Mutating a minibinder against a halobacterial DUF7692 domain

The starting design is a 71-residue minibinder whose two helices, joined by a long loop, lie against a largely helical surface of a DUF7692 domain-containing protein from Halobacteria. All structures and binding effects here are computed predictions, and none comes from a laboratory measurement.

Target sequence: MARNETPGSVRIRTGQGNEWRYDAIEKAARFYDCNRSNAVAFACEDVDRLVRAARAVLERDDLTRAQRKEIAETLSTRAVTFDVETSVTVTRKGDE

Starting binder sequence: DEESSSELRELIRLLAELWQMFMEAMFGNFYDVLESGSESDDDSEEARKKRKKFRKKYREKMEKLDELIDQ

Backbone model:
Amino acid sequence: MARNETPGSVRIRTGQGNEWRYDAIEKAARFYDCNRSNAVAFACEDVDRLVRAARAVLERDDLTRAQRKEIAETLSTRAVTFDVETSVTVTRKGDE
Amino acid sequence: DEESSSELRELIRLLAELWQMFMEAMFGNFYDVLESGSESDDDSEEARKKRKKFRKKYREKMEKLDELIDQ
Repeated sequence: MARNETPGSVRIRTGQGNEWRYDAIEKAARFYDCNRSNAVAFACEDVDRLVRAARAVLERDDLTRAQRKEIAETLSTRAVTFDVETSVTVTRKGDE
Repeated sequence: DEESSSELRELIRLLAELWQMFMEAMFGNFYDVLESGSESDDDSEEARKKRKKFRKKYREKMEKLDELIDQ
């Protein structure tokens, strides 16, 4: 079963060139007003919500082409790109 | 079509606001209001209240978004 394969912990290295990870986690903790572990989980959960919501909007049958383009342009960010064909492109910094 | 377009513009505005609030919170920005009232100033109660209000708005908008999308 998938649940039995969940690790007991996840380690995030934040030293030596990875200090930006700690900064991001601290900002999330302040934003959610919680500990770091929960902040990471909440941030991941909200990314999932926002991506699913954006996709659901872009996949609506009652959109015109102009509306779909406007939505995709409005929602696109440096890390997440939406386009008029309801596709999602994720660009990872440092890997691509 | 006009009604769908009007409702859709409100939904796009809500979603765009949520993305901006989320991205600024996670990736940081020179104009990050959440940090202006932090320890560097005075750990003031007012700064904490501002963060709490901002977080409450974000949560309310997220809940509204979920309702509109789950339909």

Along the binder's first helix, Leu8, Leu11, Ile12 and Leu15 cover the target around Ala53, Val57, Arg60 and Ile71. The binder's Leu18, Trp19 and Phe22 gather around target Leu50, and its Ala25 and Met26 meet target Phe31. The second helix adds polar links, from binder Arg55, Tyr58 and Asp66 to target Asp33, Asp46 and Arg49, respectively. Each variant is made from, and compared with, the best design so far, called the incumbent.

Variant 1. Given L15F+G28F, the model would expect greatly diminished binding. In the incumbent, Leu15 of the first helix nestles among target Ala53, Ala54, Val57 and Leu75, while Gly28 in the loop grazes target Lys27. The variant has no reliably predicted placement, so its contacts cannot be read. A ring may crowd the leucine's site, or the loop may need glycine's flexibility; the pair cannot be separated.

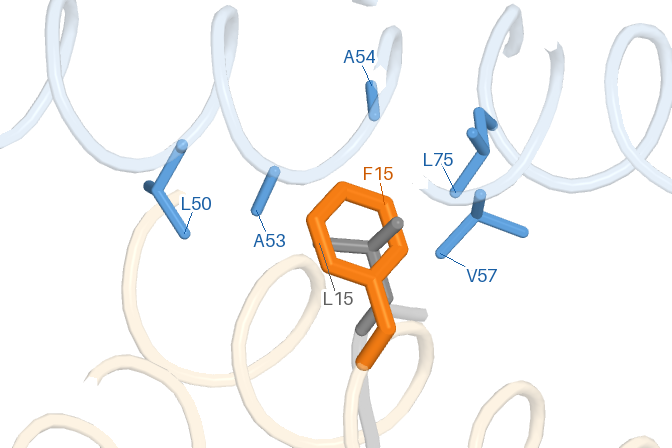
L15F near target Leu50, Ala53, Ala54, Val57 and Leu75, with the old side chain gray, the new one orange and target residues blue. Only one of the repeated predictions is pictured each time, with dashes for its possible hydrogen bonds; the description keeps to bonds found in a majority of the models.

Variant 2. M26V has a predicted effect that is unfavorable for binding. Met26, at the end of the binder's first helix, spans target Ala28, Phe31 and Tyr32, whereas valine keeps only Ala28. The short, branched side chain apparently cannot reach the aromatic rings.

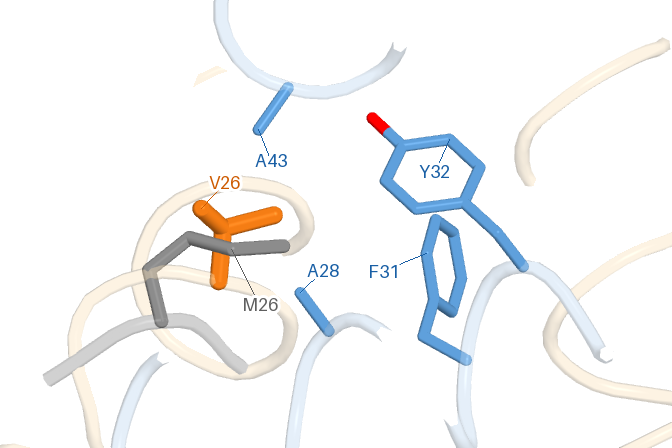
M26V with target Ala28, Phe31, Tyr32 and Ala43.

Variant 3. With R59Y, predicted binding holds steady. Arg59 on the binder's second helix has no lasting contact with the target, and tyrosine comes to rest against target Tyr32. That added packing seems to be worth little, and the starting design remains the incumbent.

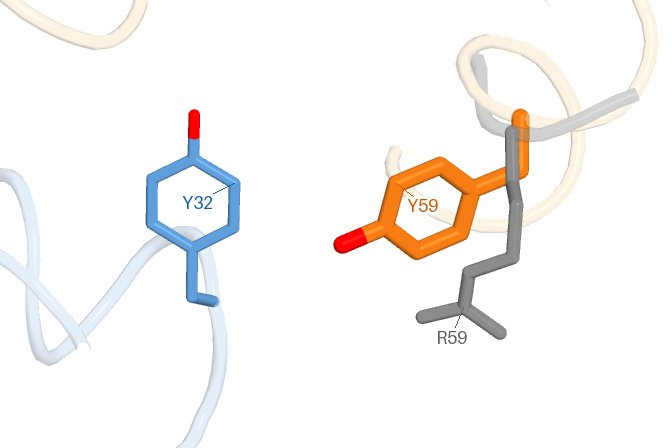
R59Y with target Tyr32.

Variant 4. The A16F+R59Y variant's affinity probably rises above the incumbent's in the model. Ala16 on the first helix only brushes target Thr74 and Leu75; phenylalanine packs against both and reaches Ile71. Tyr59 merely grazes target Tyr32. Binder Leu8 also gains target Asp62, binder Trp19 hydrogen-bonds to the backbone of target Leu75, and binder Arg55 stops packing against target Asp33. Since R59Y alone was neutral, the ring covering a mostly nonpolar patch is the likelier cause. Both mutations are carried forward.

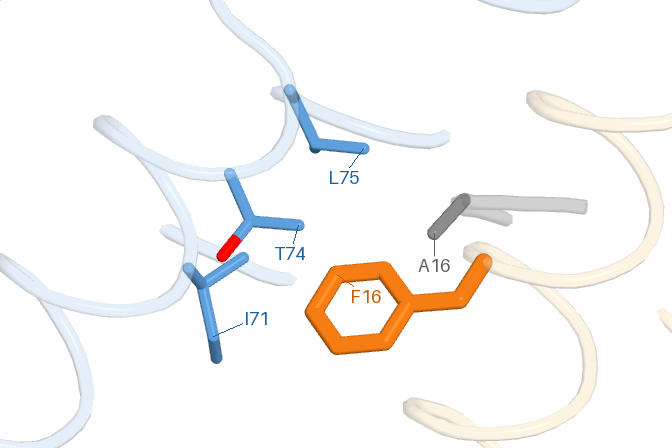
A16F with target Ile71, Thr74 and Leu75.

Variant 5. With A25P+L65I applied, modelled binding is sharply reduced. Binder position 25 leaves target Phe31 and only skims Lys27. On the second helix, Leu65's packing against target Ala53 gives way to glancing contact with Ala53 and Val57. Proline lacks the backbone NH that a helix uses and may distort the end of the first helix, though the branched isoleucine could share the blame.

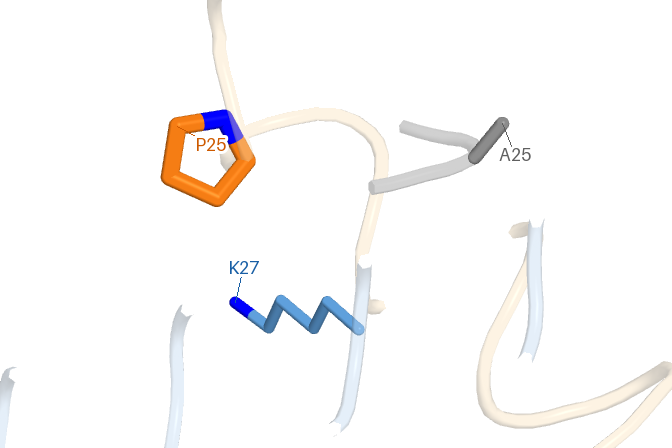
A25P with target Lys27, the old binder laid onto the new pose.

Variant 6. Given E63D, the model would expect unaltered binding. Glu63 on the second helix has no steady partner, while aspartate forms a salt bridge with target Arg49. Binder Met62 gains target Asp46, and binder Trp19 loses target Val51. The new charge pair may be too exposed to matter, or the changes may cancel. The incumbent stays.

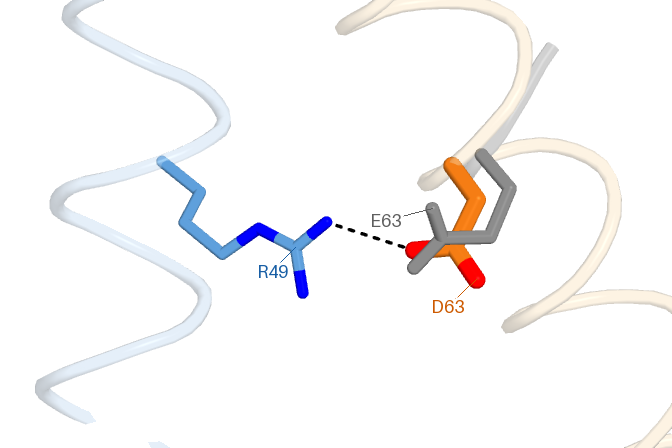
E63D with target Arg49.

Variant 7. I12M+Y31P is predicted to be highly unfavorable for binding. Methionine on the first helix keeps Ile12's contact with target Ile71. In the binder's loop, however, Tyr31 lies against target Lys27 and Arg30, and proline holds neither. Binder Leu8 also loses target Asp62, and Trp19 its backbone hydrogen bond. Removing the ring and constraining the loop is a plausible cause, but neither mutation is tested alone.

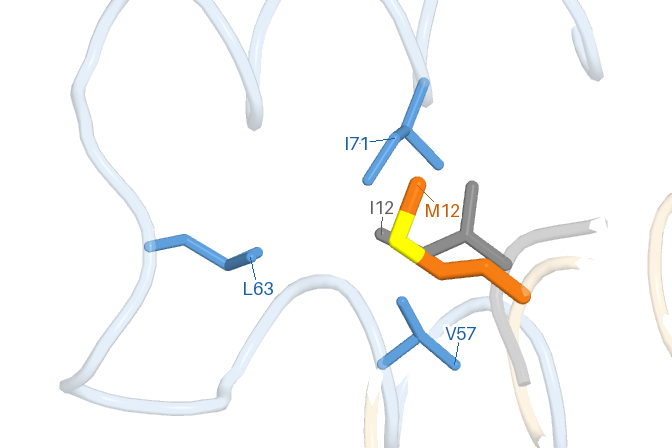
I12M with target Val57, Leu63 and Ile71.

Variant 8. With A25W, predicted binding weakens greatly. Tryptophan at the end of the first helix still touches target Phe31, as alanine does, and binder Tyr59 gains packing against target Tyr32. These contacts do not explain the drop. One possibility is that the helix sits too close to the target here to accommodate an indole without strain.

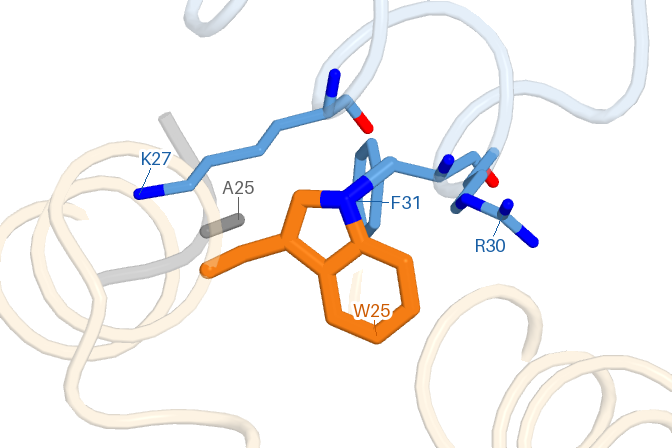
A25W with target Lys27, Arg30 and Phe31.

Variant 9. The E35D variant's predicted affinity probably stays level with the incumbent's. Neither acid at this loop position holds on to the target, and the charge is unchanged. Binder Trp19 loses its backbone hydrogen bond and binder Met23 its contact with target Thr77, suggesting that neither is essential. The mutation is not kept.

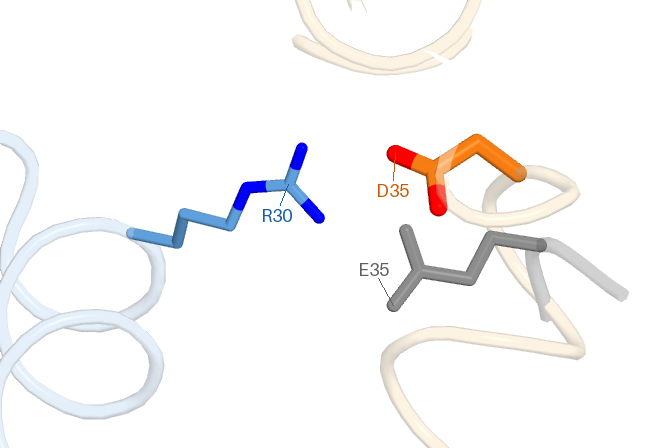
E35D with target Arg30.

Variant 10. With L15I+L18M applied, binding is expected to be much reduced. On the first helix, Ile15 keeps target Ala53, Val57 and Leu75 but loses Ala54, and neighboring Phe16 slips off target Leu75. Met18 packs against target Leu50, which Leu18 only grazes in this incumbent. Isoleucine's branching near the backbone may fit the leucine site poorly, although the methionine cannot be cleared.

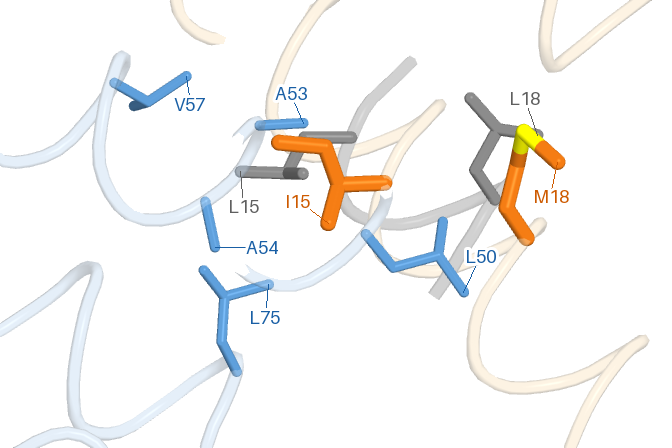
L15I+L18M with target Leu50, Ala53, Ala54, Val57 and Leu75.

Variant 11. Given D66E, the model would expect improved binding. Both acids on the second helix form a salt bridge with target Arg49, but glutamate's extra methylene may allow a more relaxed geometry. Binder Leu18 now packs against target Leu50 and binder Tyr59 against target Asp46, while Trp19's backbone hydrogen bond disappears. This variant becomes the incumbent.

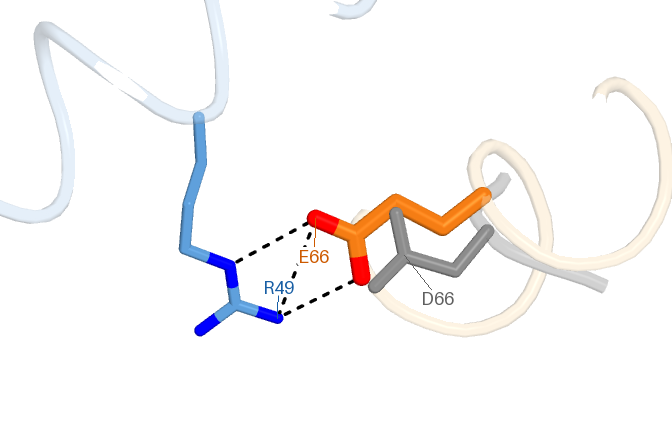
D66E with target Arg49.

Variant 12. E46K has a predicted effect that is neutral for binding. Binder position 46, early in the second helix, makes no steady target contact as either glutamate or lysine, which probably explains why reversing its charge matters so little. The incumbent keeps glutamate.

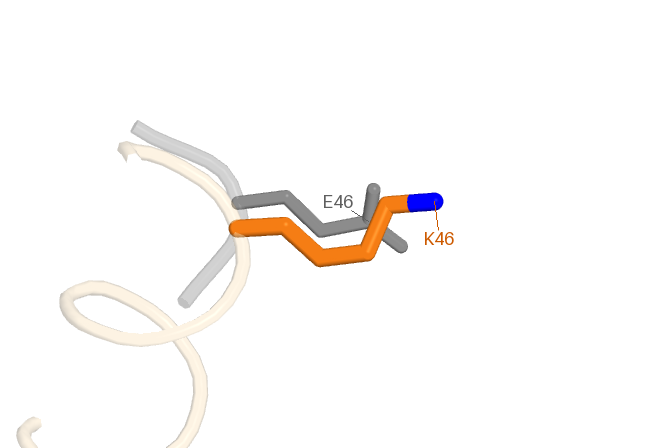
E46K, with no target residue near enough to be drawn.

Variant 13. With F16W+F22M, modelled binding weakens severely. Both first-helix positions give up nonpolar contacts: Trp16 retains target Thr74 but loses Ile71 and Leu75, and Met22 retains target Leu50 but loses Asp46 and Val47. Binder Tyr58 also loses its hydrogen bond to target Asp46. Tryptophan may be too large for one site and methionine too slender for the other, but their shares are unknown.

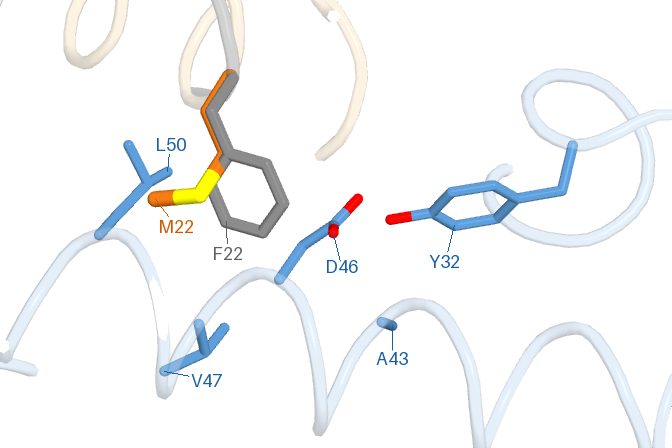
F22M with target Tyr32, Ala43, Asp46, Val47 and Leu50.

Variant 14. The F16L+E39G variant's affinity probably stays level with the incumbent's, as computed. Leucine on the first helix still packs against target Thr74 and Leu75, though it falls short of Ile71. Loop position 39 has no steady contact before or after. Position 16 thus seems to need nonpolar bulk more than an aromatic ring as such. Neither mutation is kept.

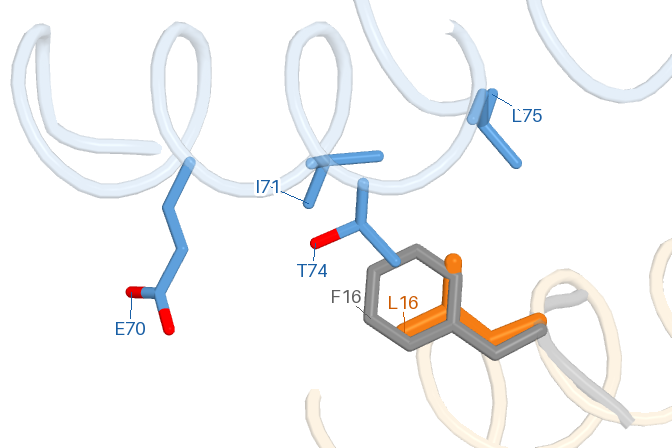
F16L with target Glu70, Ile71, Thr74 and Leu75.

Variant 15. With M26Y applied, predicted binding is greatly reduced. Tyrosine keeps target Ala28 and hydrogen-bonds to target Tyr32, but forfeits methionine's packing against Phe31 and Tyr32. Binder Phe22 also loses target Asp46. Taken with M26V, this suggests that the site suits a long, flexible, nonpolar chain better than either a short branch or a rigid ring.

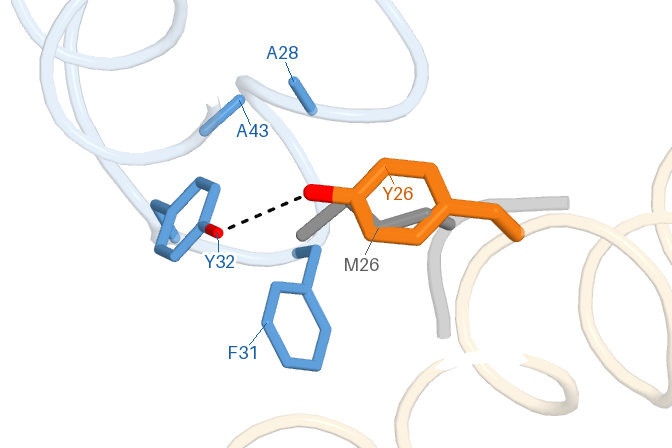
M26Y with target Ala28, Phe31, Tyr32 and Ala43.

Variant 16. Given D42G+I69L, the model would expect essentially unaltered binding. Glycine in the loop removes Asp42's packing and salt bridge with target Arg30. Near the end of the second helix, leucine covers target Ala53, Ala56 and Val57 just as isoleucine does, and binder Trp19 loses target Phe82. The loop's salt bridge looks dispensable, unless leucine offsets its loss. The incumbent is unchanged.

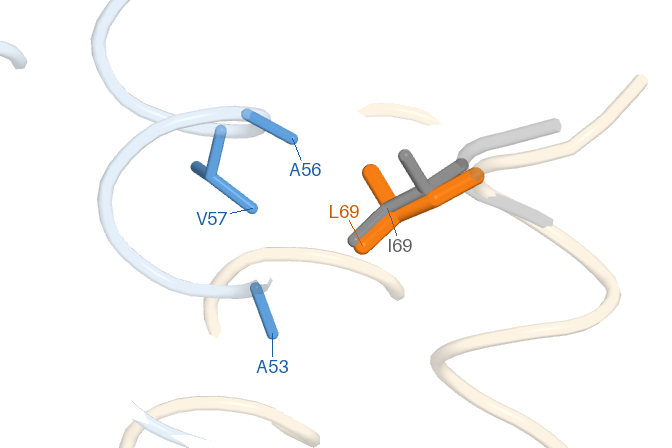
I69L with target Ala53, Ala56 and Val57.

Variant 17. Y59R, which restores the starting residue, is predicted to be neutral for binding. In the incumbent, Tyr59 packs against and hydrogen-bonds to target Asp46; arginine makes no lasting contact. The tyrosine evidently adds little, which supports Phe16 as the source of the gain in variant 4. Tyr59 nevertheless stays.

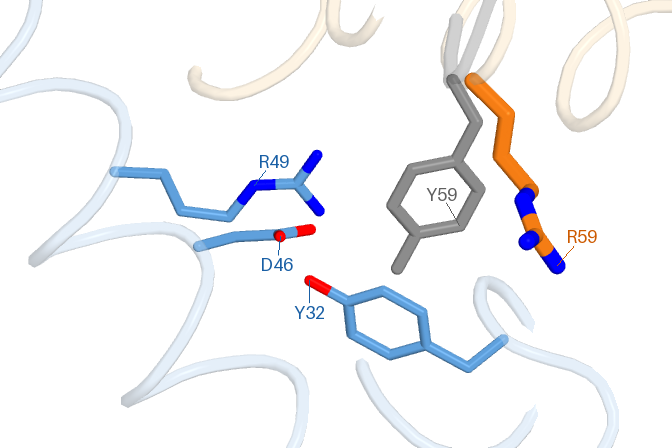
Y59R with target Tyr32, Asp46 and Arg49.

Variant 18. With L18V, predicted binding improves. Leucine and valine at this first-helix position both pack against target Leu50, so the contacts leave the gain unexplained. A smaller side chain may let the neighboring residues settle more comfortably. The mutation is carried forward.

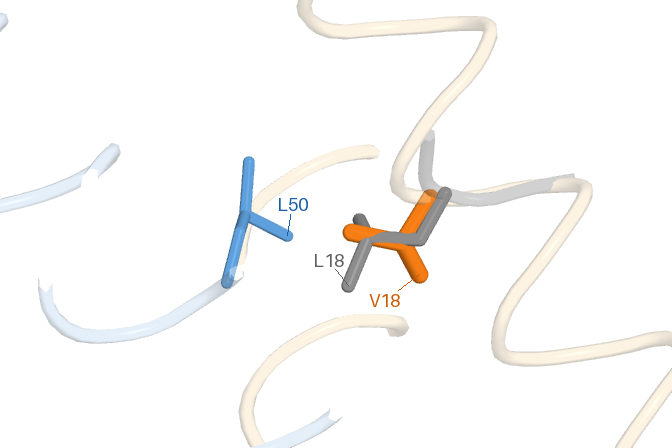
L18V with target Leu50.

The best design overall is variant 18, which carries A16F+L18V+R59Y+D66E relative to the start. Its interface is confidently modelled, and its predicted binding is far better than the starting design's.

Final binder sequence: DEESSSELRELIRLLFEVWQMFMEAMFGNFYDVLESGSESDDDSEEARKKRKKFRKKYYEKMEKLEELIDQ

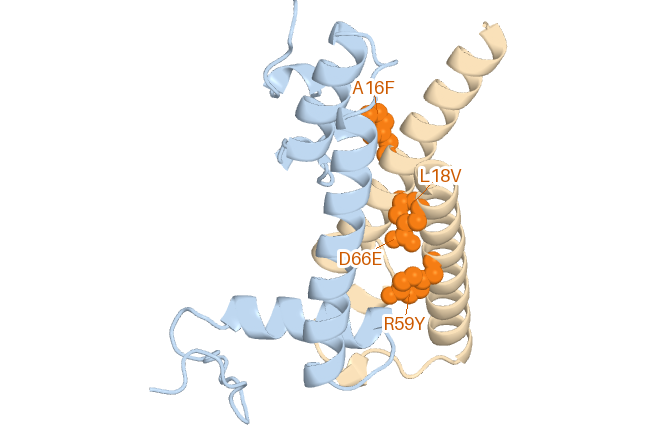
The whole final complex, with the target pale blue, the binder pale orange and the side chains that differ from the start as orange spheres.

For this target, the predictions favor a closely fitted nonpolar face on the binder's first helix. Leu15 sits against target Ala53, Ala54 and Val57, and Trp19 and Phe22 flank target Leu50, where valine is preferred to leucine at binder position 18. Position 16 does well with phenylalanine, or apparently leucine, over target Thr74 and Leu75. At target Phe31, the preference is for a small Ala25 and a flexible Met26 that also reaches target Tyr32.

On the second helix, the predictions favor glutamate over aspartate at position 66, opposite target Arg49, and accept isoleucine or leucine at position 69. Binder Tyr58 and Met62 contact target Asp46 in the final design but are never mutated, so their importance is untested. The substitutions tried at binder positions 35, 39, 42, 46, 59 and 63 make little predicted difference, even where a salt bridge or hydrogen bond comes or goes.

The clearest things to avoid are tryptophan at binder position 25 and valine or tyrosine at 26. Replacing Leu15 or Phe22, placing tryptophan at 16, and putting proline at 25 or 31 also call for caution, though each fares badly only alongside another mutation. Overall, the predictions favor side chains sized to the target's nonpolar patches over extra polar contacts at their edges.